The target is the phage tail tube protein from Micromonospora, or possibly one domain of it: MSAVHGKHTVVTVATKDISAHCKTSSYEGSADVHDTTGYGKKAKTKSGGLLDGKFTCGGTYDSSETTGPRAAIKPLLGETVAVVRKPEGTGAGKPQDKFDAVVSKYVETNPVDDIVSWSAEFEISDEVDDTPQA

The starting design is an antibody Fv, with VH and VL each numbered sequentially: VH: EVKLDETGGGLVQPGRPMKLSCVASGFDFSEAYMNWVRQSPEKGLEWVAQIRSKHENYETYYSDSVKGRFTISRDDSKSSVYLQMNNLRVEDMGIYYCTGIRTYPQYWGQGTSVTVSS VL: DVVMTQTPLSLPVSLGDQASISCRSSQSLKDLVGENLLRWYLQKPGQSPKVLIYKASNRDSGVPDRFSGSGSGTDFTLKISRVEAEDLGVYFCSQVLQLPETFGGGTKLEIK

All structures and binding effects described here came from computation, not measurement.

In the first round, VL L32F was predicted to make binding weaker. Leu32, in CDR-L1, had nestled against target Val107, Glu108, Thr109, Ser117 and Trp118, with its backbone hydrogen bonded to Ser117. With phenylalanine there, the complex could not be modelled reliably. The rigid ring may have been too bulky for this mostly strand-formed surface, so the starting design remained the current lead.

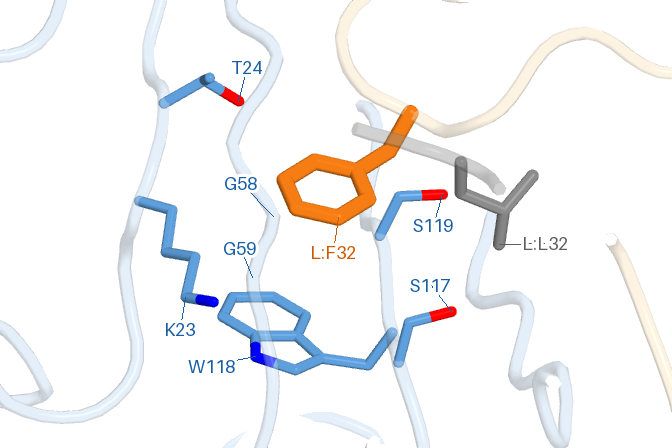
VL L32F near target Ser117, Trp118 and Ser119, with the old side chain in gray, the new one in orange and target residues in blue. Each close-up shows one of several predicted models, with close polar atoms joined by dashes; the description keeps to bonds found in a majority of the models.

Round two combined VH Y104R with VL L32I and L99Y, which sharply weakened predicted affinity. VH Tyr104 had only grazed target Asp113, while VL Leu32 filled its spot by target Trp118 and VL Leu99 rested on target Val112. No dependable binding geometry emerged, so the loss could not be traced to any one change, and all were dropped.

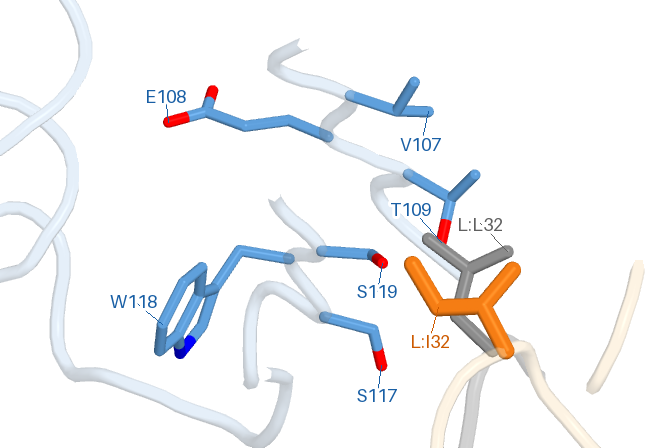
VL L32I beside target Val107, Thr109, Ser117 and Trp118.

The VH R102N variant of round three was expected to be less able to bind. Arg102, in CDR-H3, had formed salt bridges with target Asp62 and Asp114 and a hydrogen bond to target Ser64. The short, neutral asparagine merely brushed Asp114. Other contacts went too, including the salt bridge from VL Glu35 to target Lys23. These acidic loops seemed to call for a long, positive side chain, and the arginine stayed.

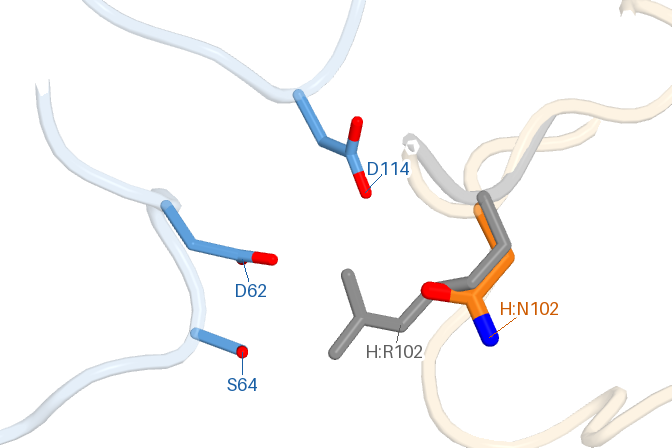
VH R102N with target Asp62, Ser64 and Asp114.

When VH Y33R was applied in round four, predicted binding went up. Tyr33, in CDR-H1, had hydrogen bonded to target Ser63 and leaned on target Asp113 and Asp114. Arginine still lay against both aspartates, but now hydrogen bonded to the target backbone at Pro111, Val112 and Asp113. VH Glu56 also came into contact with target Ser63.

Arginine's guanidinium group can donate hydrogen bonds to several backbone carbonyls at once, and its charge suits acidic surroundings, which probably explained the gain. This variant became the current lead.

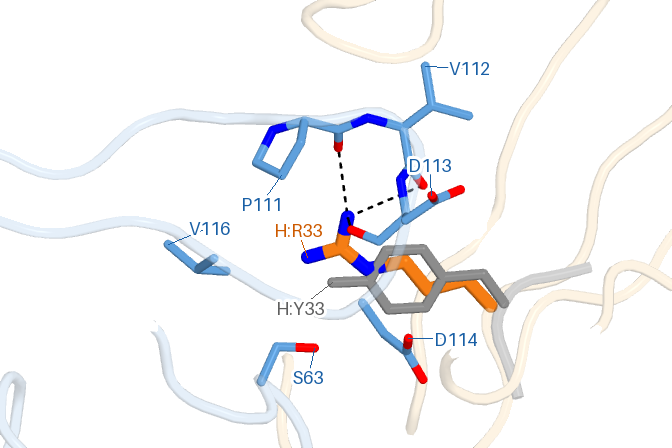
VH Y33R alongside target Ser63 and the loop from Pro111 to Asp114.

Round five paired VL L32I with VL V33A, and together they made modelled binding weaker. Ile32 touched target Gly58, Gly59 and Ser117, but gave up the leucine's hold on target Val107 to Thr109 and Trp118, along with its backbone hydrogen bond. Ala33 met target Lys23, whereas the valine had rested on Gly59.

VH Tyr61 picked up target Asn110, but VH His55 and VL Asp31 lost their contacts. Isoleucine branches closer to the backbone than leucine and may have fitted less well, though the alanine could share the blame. Neither was kept.

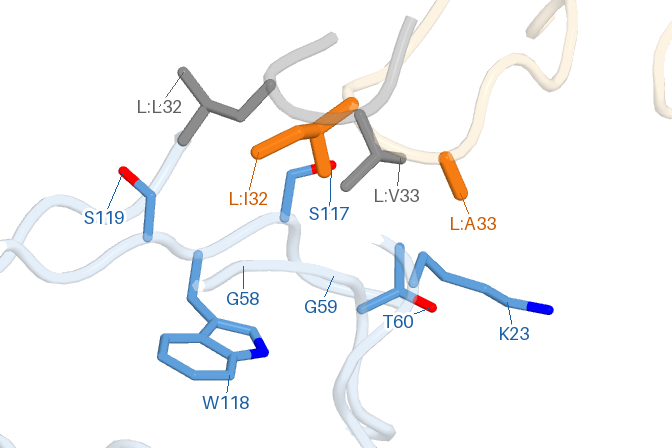
VL L32I and V33A near target Lys23, Gly58, Gly59 and Ser117.

In round six, VL L32N lowered the predicted affinity for the target. Asparagine hydrogen bonded to target Ser117 and the backbone of Trp118, yet no longer covered target Val107, Glu108 or Thr109. It is close to leucine in shape but polar, and its hydrogen bonds apparently did not repay the lost hydrophobic packing. Leu32 was retained.

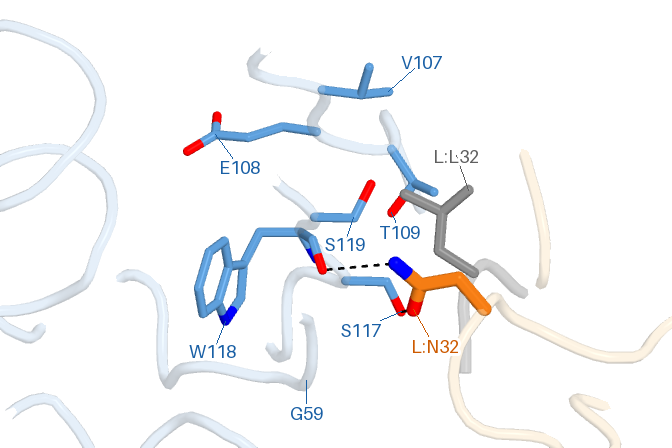
VL L32N among target Val107, Thr109, Ser117 and Trp118.

Round seven's variant, VL L97V with VL E101I, was expected to be far less able to bind. In CDR-L3, Leu97 had only skimmed target Asn110 and Pro111, while Glu101 sat against target Val112. Isoleucine might seem a natural neighbor for a valine, but the variant could not be placed on the target with any certainty. The contacts did not explain why, and the pair was discarded.

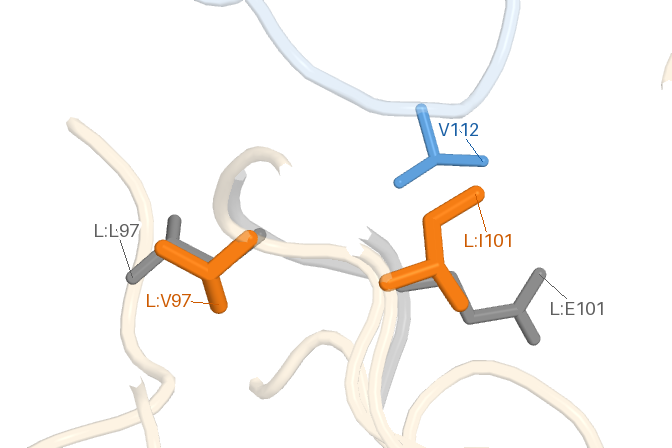
VL E101I and L97V overlaid on the earlier design's pose, with target Val112.

With VH R33H and VL Q98K in round eight, computed binding went down steeply. VL Gln98 had been at the fringe of target Asn110 to Val112, whereas VH Arg33 had bonded directly to that loop's backbone. Histidine is shorter and usually neutral, so losing those bonds was a plausible cause. However, the modelled complex was too uncertain to separate the two changes, and the current lead stood.

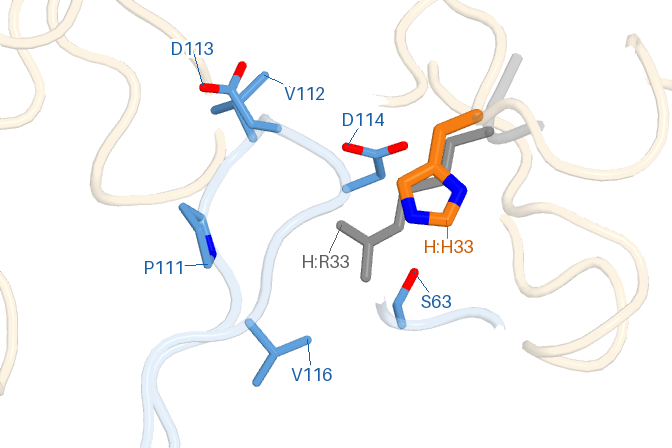
VH R33H with target Ser63 and Pro111 through Asp114.

Round nine brought VH Y104I and VL V96R, which were predicted to make binding stronger. VH position 104 had no lasting contact with the target before or after. In CDR-L3, Arg96 preserved the valine's packing and backbone-to-backbone hydrogen bond with target Val112, and turned a simple contact with target Asp113 into a salt bridge.

Arginine can pack with its nonpolar stem while its tip pairs with an acid. That made it the likelier contributor, although it was not tested alone. Both changes entered the current lead.

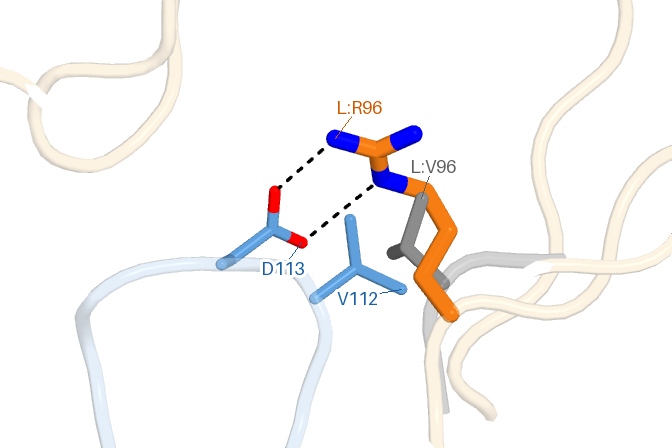
VL V96R next to target Val112 and Asp113.

In round ten, VH R33T together with VL R39K greatly weakened predicted affinity. VH Arg33 had been bonding to target Ser63 and the backbone of Pro111 to Asp113, and VL Arg39 had formed a salt bridge with target Asp113. No trustworthy model of the new complex resulted. Threonine was probably too short for the first job, and lysine keeps arginine's charge but not its broad hydrogen-bonding head. Either could have mattered, and both arginines stayed.

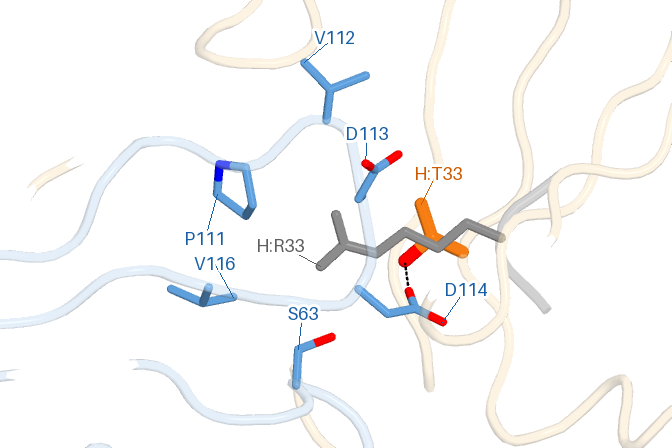
VH R33T facing target Ser63, Pro111, Val112 and Asp113.

The round eleven variant carried VH I101V, VH T103R and VL L99I, and was expected to be better able to bind. In CDR-H3, Val101 stayed against target Asp113 but lost the isoleucine's contact with Val112. Arg103 kept the threonine's backbone hydrogen bond to target Asp114, adding a salt bridge to target Asp62 and packing against Ile115. VL Ile99 behaved like the leucine, resting on target Val112 with a backbone hydrogen bond to Asn110.

Extra positive charge beside the aspartates was the most plausible benefit, though its effect was not isolated. All three changes were carried into the current lead.

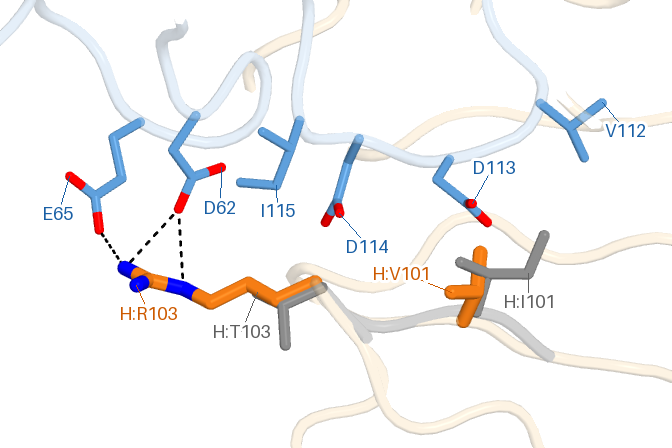
VH T103R and I101V with target Asp62, Asp113, Asp114 and Ile115.

When round twelve applied VH N35L, predicted binding stayed about flat. Asparagine and leucine alike barely reached target Val112, and VL Ile99 gained a contact with target Asn110. VH position 35 seemed too peripheral for a greasier side chain to pay off, so the change was not adopted.

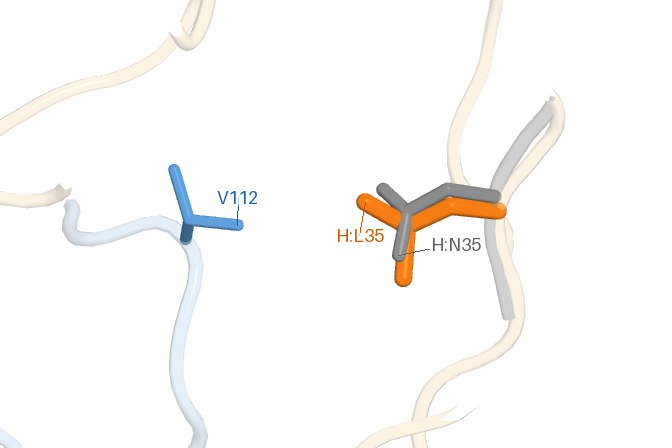
VH N35L near target Val112.

In round thirteen, VL I99M made little difference to modelled binding. Methionine maintained the backbone hydrogen bond to target Asn110 and the packing on Val112, and also spread across Asn110 and Pro111. Covering more of the loop brought no clear reward, perhaps because a flexible side chain costs more to hold still. Ile99 remained.

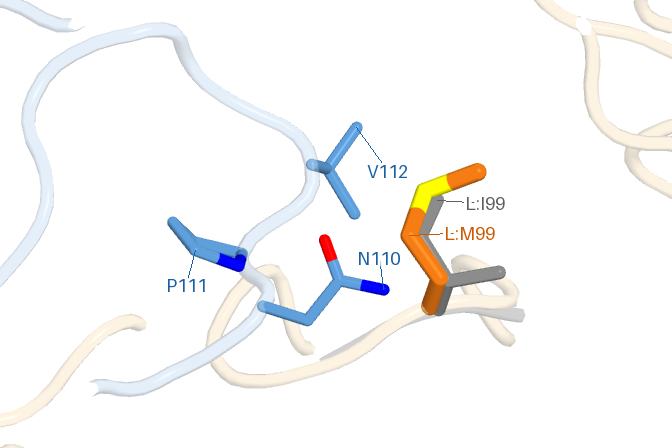
VL I99M against target Asn110, Pro111 and Val112.

Round fourteen's VL I99V left predicted affinity essentially as it was. The smaller valine still reached target Val112 and made the same backbone hydrogen bond to target Asn110. That bond needs no particular side chain, which may explain why several aliphatic residues served about equally here. The current lead was unchanged.

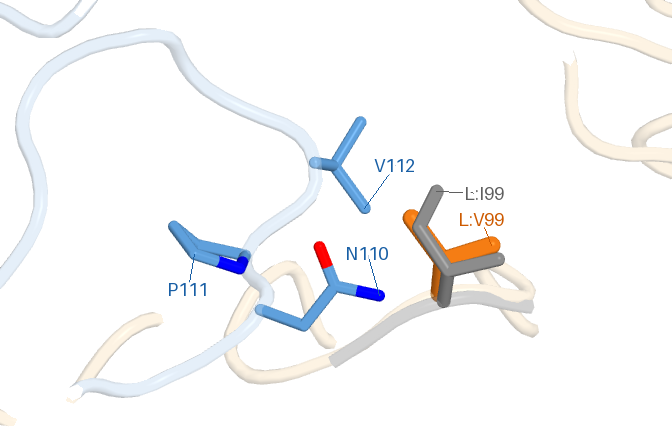
VL I99V beside target Asn110, Pro111 and Val112.

The round fifteen variant, VL D31K with VL V33P, was expected to be much less able to bind. Asp31 had lain against target Ser117, and Val33 against target Gly59 and Thr60. The prediction settled on no clear arrangement for the variant. A charge reversal and a backbone-constraining proline on either side of VL Leu32 may have disturbed CDR-L1, but their effects could not be told apart. Both were set aside.

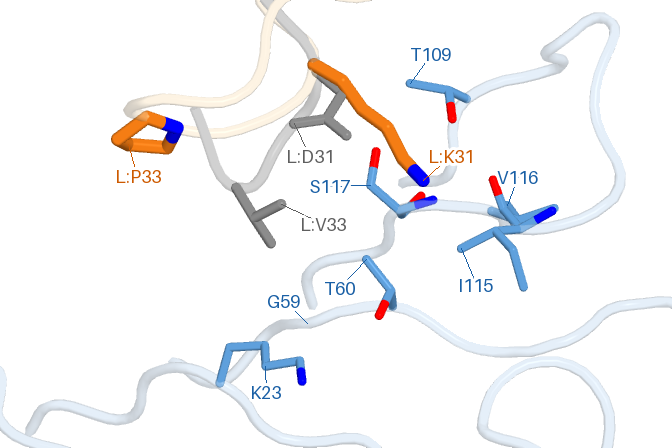
VL V33P and D31K overlaid on the earlier design's pose, near target Gly59, Thr60 and Ser117.

With VH R33D, VL L32Y and VL L97H in round sixteen, predicted binding fell a long way, and the variant's placement was unreliable. VH Arg33 had gripped the target loop bearing Asp113 and Asp114, where an aspartate would likely be repelled. Tyrosine put an aromatic ring in VL Leu32's spot by target Trp118, as phenylalanine had earlier. VL Leu97 had made only glancing contact with target Thr109 to Pro111. No single culprit could be named, and none of the changes was kept.

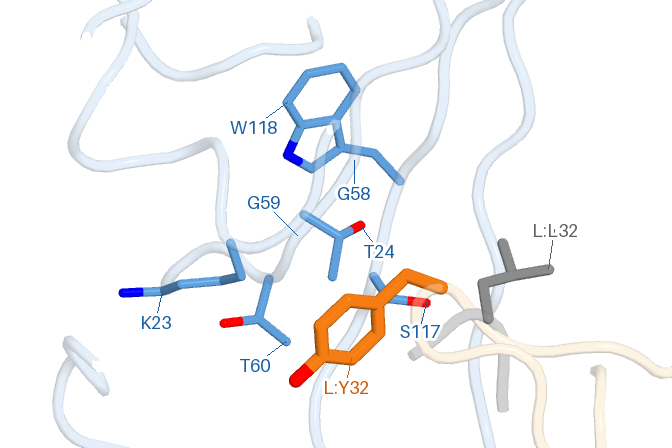
VL L32Y with target Gly58, Gly59, Ser117 and Trp118.

The best design overall came from round eleven, and carried VH Y33R, I101V, T103R and Y104I with VL V96R and L99I. It was predicted to bind far better than the starting design, with a confidently modelled interface: VH: EVKLDETGGGLVQPGRPMKLSCVASGFDFSEARMNWVRQSPEKGLEWVAQIRSKHENYETYYSDSVKGRFTISRDDSKSSVYLQMNNLRVEDMGIYYCTGVRRIPQYWGQGTSVTVSS VL: DVVMTQTPLSLPVSLGDQASISCRSSQSLKDLVGENLLRWYLQKPGQSPKVLIYKASNRDSGVPDRFSGSGSGTDFTLKISRVEAEDLGVYFCSQRLQIPETFGGGTKLEIK

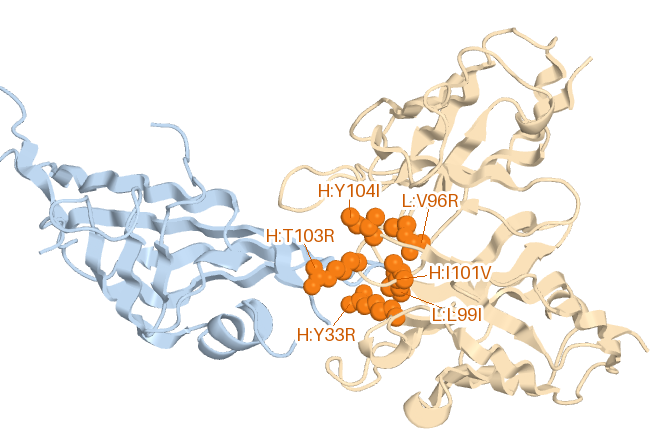
The whole final complex, with the target in pale blue, the binder in pale orange and side chains that differ from the start as orange spheres.

Above all, the predictions favored long, positive side chains around target Asp62, Asp113 and Asp114. VH Arg102 bridged Asp62 and Asp114, VH Arg103 joined it at Asp62, and VL Arg39 and Arg96 paired with Asp113. They also favored hydrogen bonds to the target backbone from Pro111 to Asp113, supplied by VH Arg33 with help from VH Gln50 and Arg52. The evidence was cleanest for arginine at VH 33 and 102, where single changes were tested.

The neighboring target surface at Val107, Thr109, Ser117 and Trp118 favored a medium-sized hydrophobic side chain, and no variant that replaced VL Leu32 matched the design it came from. VL 99 was more forgiving, with valine, isoleucine and methionine all serving against target Val112. Extra hydrophobicity at VH 35 offered no clear benefit.

The predictions argued against shorter or acidic replacements for the interface arginines, and against aromatic or polar residues at VL 32. They also suggested caution at VL 31, 33, 97, 98 and 101, although those positions were only ever changed in combinations.